Q: What is the target, and where is the site?

A: It is a YokE-like PH domain-containing protein from Brumimicrobium. The site spans its N-terminal loop and adjoining helix, a second helix, and a loop leading into a strand.

Q: Here is the target sequence: MLYLTSFKDKEVDKEINQAVGKPFNIKDIIFKKVGVIGSSRMEVIEYSKLFVSAMNKSKQAVQANIGLRPNGIVVVLNIRLSDYTWVIPYHYLSIFKTDLLVIHSQGEFLKLKINEDQNKKFIDKILKLKNEQVGGDYYG

And the starting antibody Fv, numbered sequentially along each chain: VH: EVQLVESGGGLVQPGGSLRLSCAASGYGSSSGVINWVRQAPGKGLEWVGMISMYDGKTRYNQKFKDRFTISVDKSKNTLYLQMNSLRAEDTAVYYCARLNRRRPSEPFDYWGQGTLVTVSS VL: DIQMTQSPSSLSASVGDRVTITCRASKTIYYDLAWYQQKPGKAPKLLIYSADTLQSGVPSRFSGSGSGTDFTLTISSLQPEDFATYYCQQSFDDSYTFGQGTKVEIK

This is the structural model for those sequences.
Amino acid sequence: MLYLTSFKDKEVDKEINQAVGKPFNIKDIIFKKVGVIGSSRMEVIEYSKLFVSAMNKSKQAVQANIGLRPNGIVVVLNIRLSDYTWVIPYHYLSIFKTDLLVIHSQGEFLKLKINEDQNKKFIDKILKLKNEQVGGDYYG
Amino acid sequence: EVQLVESGGGLVQPGGSLRLSCAASGYGSSSGVINWVRQAPGKGLEWVGMISMYDGKTRYNQKFKDRFTISVDKSKNTLYLQMNSLRAEDTAVYYCARLNRRRPSEPFDYWGQGTLVTVSS
Amino acid sequence: DIQMTQSPSSLSASVGDRVTITCRASKTIYYDLAWYQQKPGKAPKLLIYSADTLQSGVPSRFSGSGSGTDFTLTISSLQPEDFATYYCQQSFDDSYTFGQGTKVEIK
Repeated sequence: MLYLTSFKDKEVDKEINQAVGKPFNIKDIIFKKVGVIGSSRMEVIEYSKLFVSAMNKSKQAVQANIGLRPNGIVVVLNIRLSDYTWVIPYHYLSIFKTDLLVIHSQGEFLKLKINEDQNKKFIDKILKLKNEQVGGDYYG
Repeated sequence: EVQLVESGGGLVQPGGSLRLSCAASGYGSSSGVINWVRQAPGKGLEWVGMISMYDGKTRYNQKFKDRFTISVDKSKNTLYLQMNSLRAEDTAVYYCARLNRRRPSEPFDYWGQGTLVTVSS
Repeated sequence: DIQMTQSPSSLSASVGDRVTITCRASKTIYYDLAWYQQKPGKAPKLLIYSADTLQSGVPSRFSGSGSGTDFTLTISSLQPEDFATYYCQQSFDDSYTFGQGTKVEIK
């Protein structure tokens, strides 16, 4: 689900939290050893139909970052004066690391430019957490 | 489910002022983005502006920004349209409508039944 | 502002007919198009959003298509309750412009 998040909206926040859990707070990071909960910005290189309208509101390159949630991820697109949030529970998440970072969910995708080793390590962390929560739901 | 009820319409003289109200109720009604849309008799729909019920941020159709002001009273879960320097062409039914922010296309998914404003000499 | 032009301005059709209404944008709006139905004395009702997605509770005889600048609303088998005026609306830019409307009359 892709939300317009430029305006604060409690109903939208509730729906995001129901899908992927509430944002980690400082106590979660320290006492539950969650660690790093977000990526640095990565340039969006390719995108599916869901993002076409949002992406075309900017004449400049669009940056995205990934935020960790208890039950999934959020992908935040920074498009000029607007923020869009793509919400992906772990059971709908597929990530592939090629020359680009490819995020798939329910027939939609983003392809991001991986620019730092810290982002590669963060993606590996997401995959580990997904596997632990879903219980190793894929074969191979 | 959100319900929207407009009120405050009536007869007003040219150059006068009028404040319309839109009372929001139902689940999630205190934190959405609500639009004002008007329809002159026998004419089409025209967007006037919008407000966030949560933080009070507004956006206006430039046609109206000098004469119309949108505001919110969070304690009453009610938004207002203050219309000043009214003209005959402002005669219309005024609707409030909720913007659906769960979609990239931002459609207006809930509408009130409208309130009639007549500007007549 | 992005201008939205509907065609035709009005039409008459019989129950059971396939009805097609078009909407053209002055600039590309990609998929940011909604269709509304308005019956006399009533508020508009959302039918279609994102050009082709049916709103919950709307009969399946309604469908939308198109992208970019040219869009179509189709009623596959017109029913007596479908007499109304239909409006398209773009939400791509900050003007949220509506088309001028298409009145559908049942004979």

How should I read the results?

A: All structures and outcomes are predicted rather than measured, so real binding may differ.

Q: What happens with heavy-chain P104F plus light-chain D32N+S91N?

A: Heavy-chain Pro104 grazes target Leu2 and Leu50, light-chain Asp32 hydrogen-bonds to target Ser53, and light-chain Ser91 brushes target Lys57. Against the starting design, our reference, the combination is predicted to be harmful. No reliable pose emerges, and no single change can be blamed.

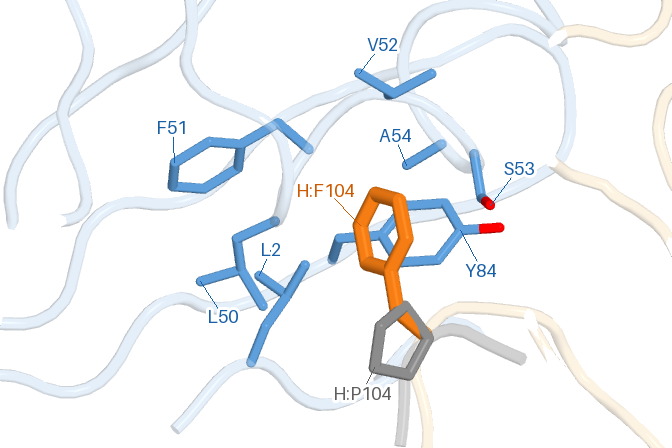
Heavy-chain P104F is shown with the old side chain gray, the new one orange, and target residues including Leu2, Leu50 and Ser53 blue. Each close-up shows one of several predicted models, with close polar atoms joined by dashes; the description keeps to bonds found in a majority of the models.

Q: And heavy-chain P104F with light-chain F92L?

A: Alongside the proline's slight contacts, this alters light-chain Phe92, which rests on target Ser53, Asn56 and Lys57. The pair is predicted to be harmful, with no dependable structure to explain why.

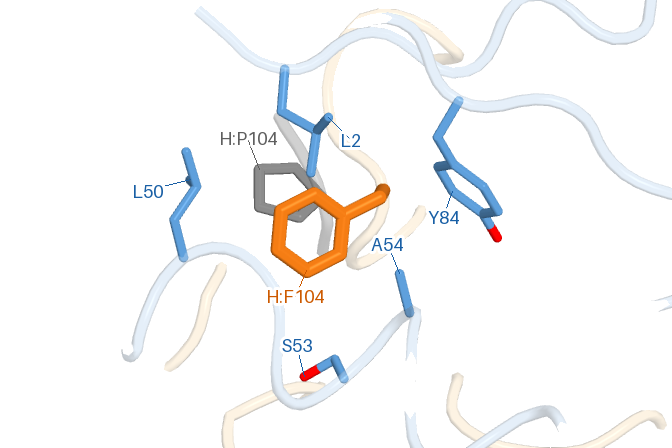
Heavy-chain P104F appears with target Leu2, Leu50, Ser53 and Tyr84.

Q: What about heavy-chain R101V?

A: This CDR-H3 arginine forms a salt bridge with target Asp9 and hydrogen-bonds to the backbone of target Leu4 and Phe7. Valine is predicted to be harmful. Its placement is uncertain, but a short, nonpolar side chain presumably cannot replace those polar contacts.

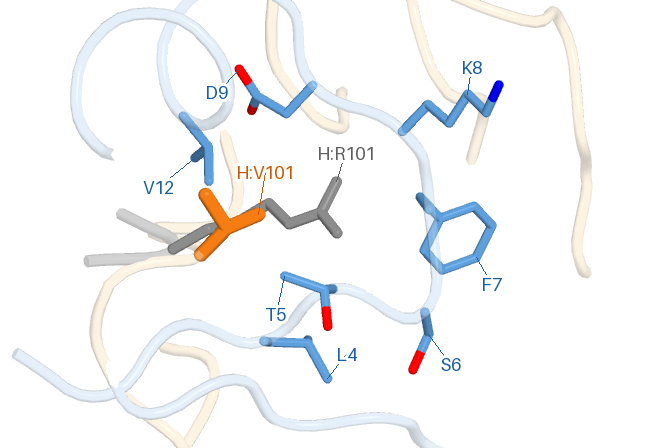
Heavy-chain R101V is shown beside target Leu4, Phe7 and Asp9.

Q: How does heavy-chain S105P fare?

A: The serine has no consistent target contact, yet the change is predicted to be harmful. No clear pose results; proline may restrict the shape of CDR-H3.

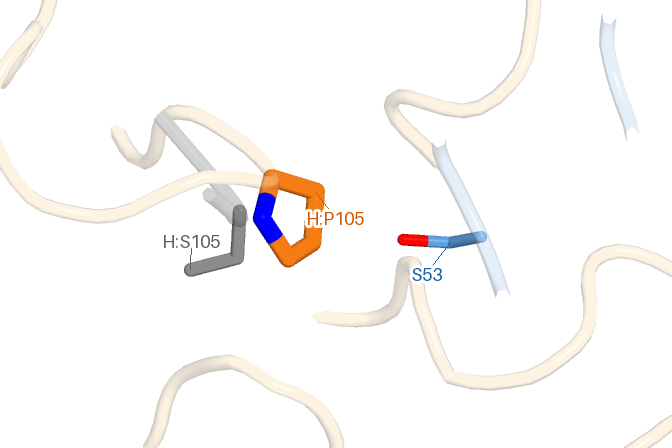
Heavy-chain S105P appears with target Ser53.

Q: And heavy-chain R59F?

A: This CDR-H2 arginine only skims target Phe7. Phenylalanine is predicted to be harmful, so the start remains the reference. Without a trustworthy pose, the cause is unclear.

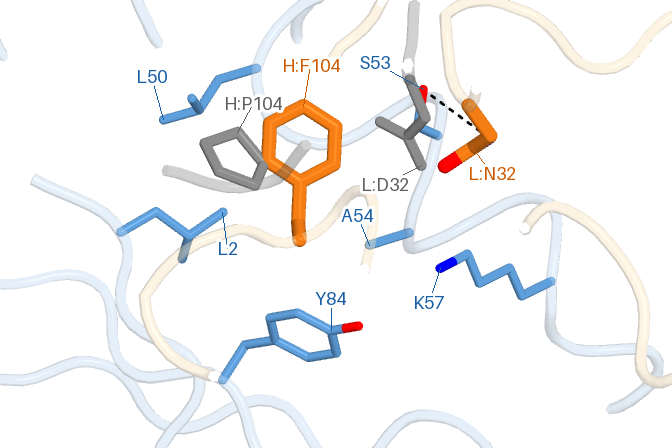
Heavy-chain P104F and light-chain D32N appear with target Leu2, Ser53 and Lys57.

Q: To keep the trials in order, heavy-chain P104F with light-chain D32N comes just before heavy-chain R59F. How does it fare?

A: The proline grazes target Leu2 and Leu50, and the aspartate bonds to target Ser53. This pair is also predicted to be harmful against the start, with no reliable pose to explain it.

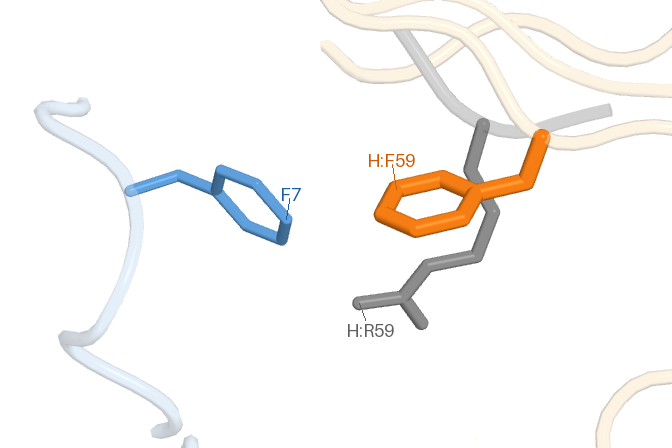
Heavy-chain R59F is shown beside target Phe7.

Q: What of heavy-chain R101Q+R103E with light-chain D32N?

A: Heavy-chain Arg101 holds target Leu4, Phe7 and Asp9, heavy-chain Arg103 brushes target Met1, and light-chain Asp32 bonds to target Ser53. This set is predicted to be helpful and becomes the reference.

Heavy-chain Gln101 loses the salt bridge but keeps the hydrogen bonds and adds a backbone-to-backbone bond with target Leu4. Heavy-chain Glu103 makes no lasting contact, while light-chain Asn32 bonds to the backbone of target Ser53. Glutamine's amide may suit the target's exposed loop backbone, though the credit cannot be divided.

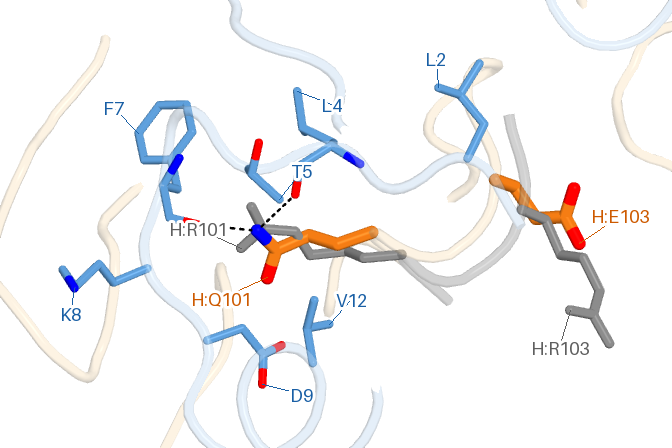
Heavy-chain R101Q+R103E appears with target Leu4, Phe7 and Asp9.

Q: What does heavy-chain M50A+S52A do?

A: Both CDR-H2 residues lie against target Phe7, and the serine also bonds to the backbone of target Lys8. Trimming them is predicted to be very harmful. The pose is unresolved, but two alanines plausibly leave the target's aromatic ring poorly supported.

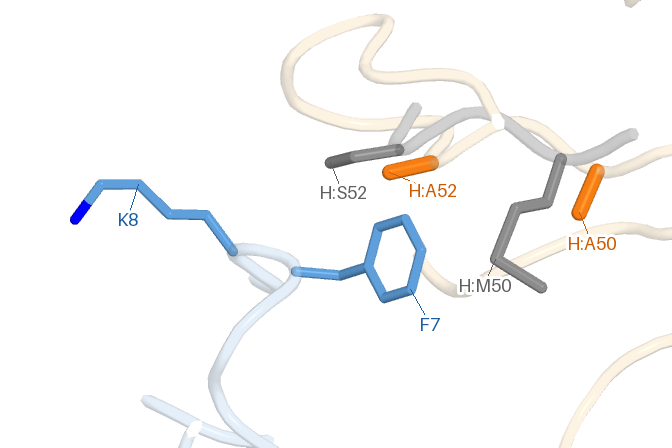
Heavy-chain M50A+S52A is shown with target Phe7 and Lys8.

Q: And heavy-chain K57R with light-chain F92L?

A: Heavy-chain Lys57 bonds to the backbone of target Ser6 and touches target Phe7; light-chain Phe92 covers target Asn56 and Lys57. The pair is predicted to be helpful and is carried forward. Arginine keeps the lysine's contacts, leucine retains target Lys57, and light-chain Asn32 gains a bond to that same residue. A smaller CDR-L3 side chain may fit better here, but neither change is isolated.

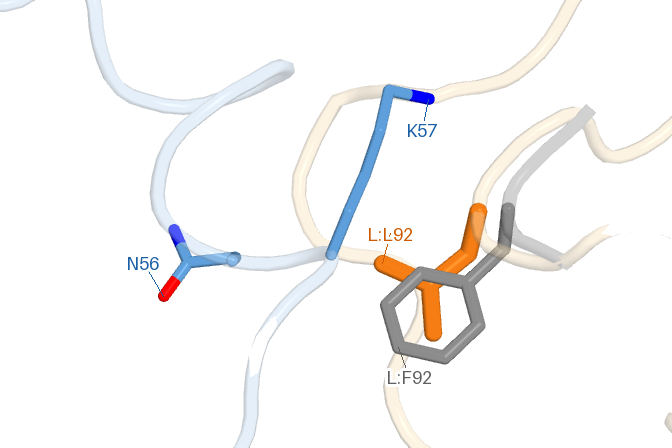
Light-chain F92L appears beside target Asn56 and Lys57.

Q: What about heavy-chain P104F alone?

A: The proline now rests on target Leu2. Here the change is predicted to be helpful, giving a new reference. Phenylalanine meets target Ser53, while heavy-chain Ser30 and Gly32 gain hydrogen bonds to target Lys10 and Lys8, respectively. The ring may fill space beside the helix. Its earlier trials had a different background and accompanying changes, so its value probably depends on context.

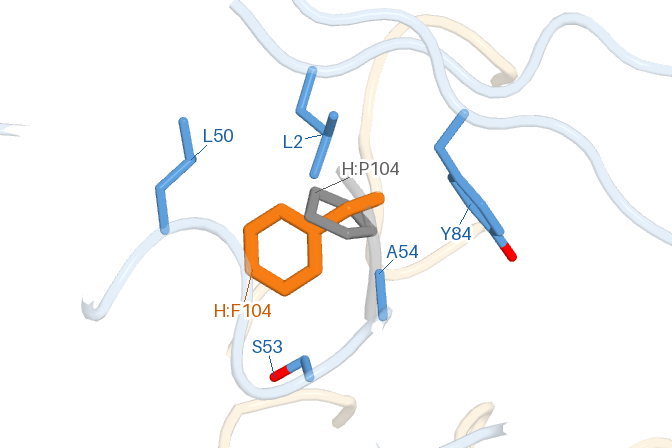
Heavy-chain P104F is shown with target Leu2, Ser53 and Tyr84.

Q: How about heavy-chain Y54V with light-chain Y30I+N32Y?

A: Heavy-chain Tyr54 contacts target Lys8. Light-chain Tyr30 lies across target Val52, Ser53 and Asn56, hydrogen-bonding to the last, and light-chain Asn32 grazes target Ser53 and Lys57. The trio is predicted to be very harmful. No convincing pose remains; losing two aromatic contacts or crowding the helix could be responsible.

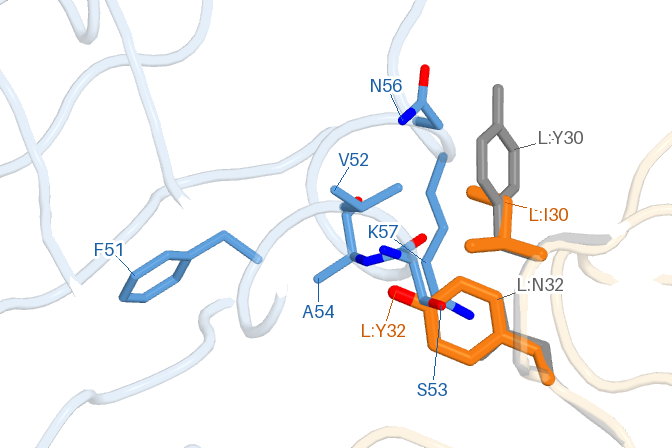
Light-chain Y30I+N32Y is laid onto the earlier design's pose beside target Val52, Ser53, Asn56 and Lys57.

Q: And light-chain L92M?

A: The leucine sits against target Lys57. Methionine is predicted to be helpful and joins the reference. It touches the same residue, so the contacts do not explain the gain, though its flexible chain might fit the lysine's hydrocarbon stem better.

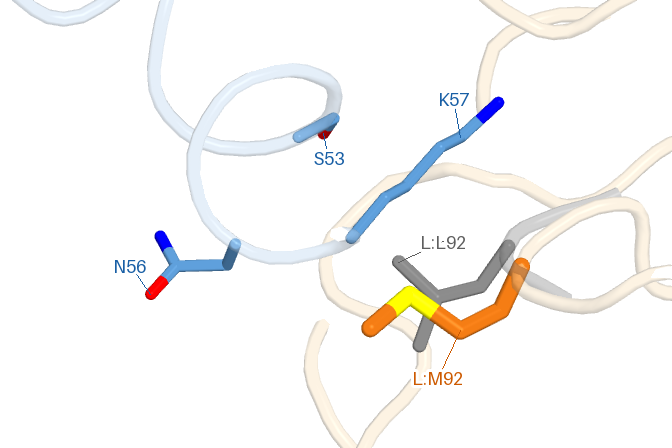
Light-chain L92M appears with target Ser53, Asn56 and Lys57.

Q: What follows from heavy-chain G32E with light-chain N32W?

A: The CDR-H1 glycine makes a backbone-to-backbone bond with target Lys8, and the CDR-L1 asparagine bonds to the backbone of target Ser53. Enlarging both is predicted to be very harmful. There is no reliable pose, but either larger side chain could obstruct a close approach to the target's backbone.

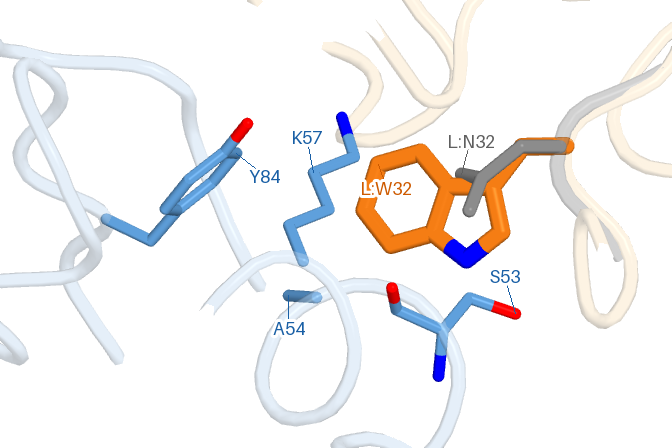
Light-chain N32W is laid onto the earlier design's pose near target Ser53, Lys57 and Tyr84.

Q: And heavy-chain S30T+Q101P?

A: The serine bonds to target Lys10, and the glutamine to the backbone of target Leu4 and Phe7. Together the changes are predicted to be very harmful, leaving the pose uncertain. Proline lacks both a backbone NH and a side-chain amide, making it a plausible cause, although threonine may contribute.

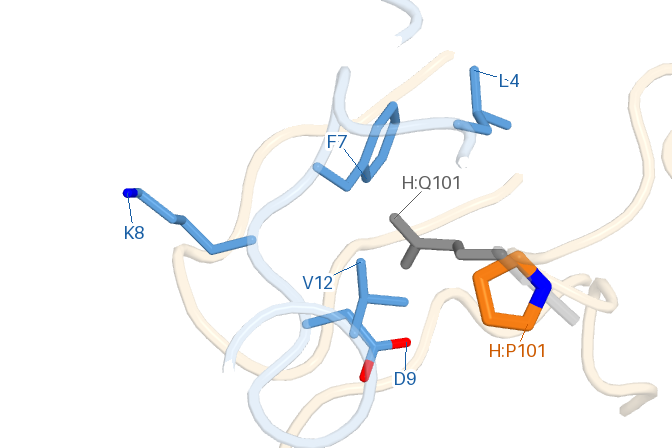
Heavy-chain Q101P is shown with target Leu4, Phe7 and Asp9.

Q: What about heavy-chain R102K with light-chain Y31K?

A: The arginine touches target Tyr3 and forms salt bridges with target Glu11 and Glu15; the tyrosine's backbone bonds to target Ser53. This pair is predicted to be helpful and is kept. Both lysines preserve those interactions, heavy-chain Lys102 adds packing against target Glu11, and light-chain Asn32 settles against target Ser53. A closer fit with the salt bridges intact may explain the joint gain.

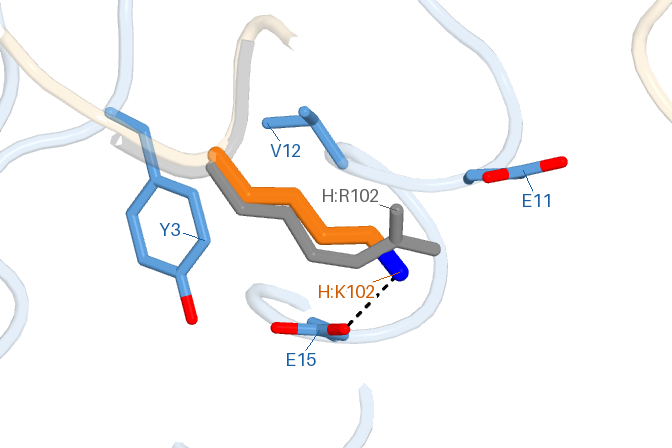
Heavy-chain R102K appears with target Tyr3, Glu11 and Glu15.

Q: Which design is best overall?

A: The one carrying heavy-chain K57R+R101Q+R102K+R103E+P104F and light-chain Y31K+D32N+F92M. It is predicted to be far better than the start, with a confidently modelled interface.

Its sequence is: VH: EVQLVESGGGLVQPGGSLRLSCAASGYGSSSGVINWVRQAPGKGLEWVGMISMYDGRTRYNQKFKDRFTISVDKSKNTLYLQMNSLRAEDTAVYYCARLNQKEFSEPFDYWGQGTLVTVSS VL: DIQMTQSPSSLSASVGDRVTITCRASKTIYKNLAWYQQKPGKAPKLLIYSADTLQSGVPSRFSGSGSGTDFTLTISSLQPEDFATYYCQQSMDDSYTFGQGTKVEIK

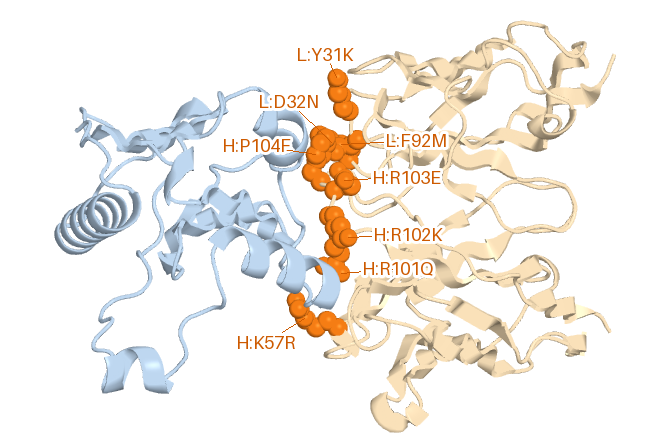
The final complex shows the target pale blue, the binder pale orange, and side chains differing from the start as orange spheres.

Q: What does this target want from a binder?

A: Along the target's N-terminal region, the predictions favor backbone hydrogen bonding from heavy-chain Gln101 and Gly32, and a positive side chain at heavy-chain 102 facing target Glu11 and Glu15. They also favor keeping heavy-chain Met50, Ser52, Arg57 and Arg59 around target Phe7.

At the second helix, they favor aromatic heavy-chain Phe104 in this background, aromatic light-chain Tyr30, compact polar light-chain Asn32, and flexible hydrophobic light-chain Met92.

They disfavor valine at heavy-chain 101, proline at heavy-chain 105 and phenylalanine at heavy-chain 59. Judging only from combined changes, they also argue against proline at heavy-chain 101, bulk at position 32 of either chain, and trimming the side chains around target Phe7.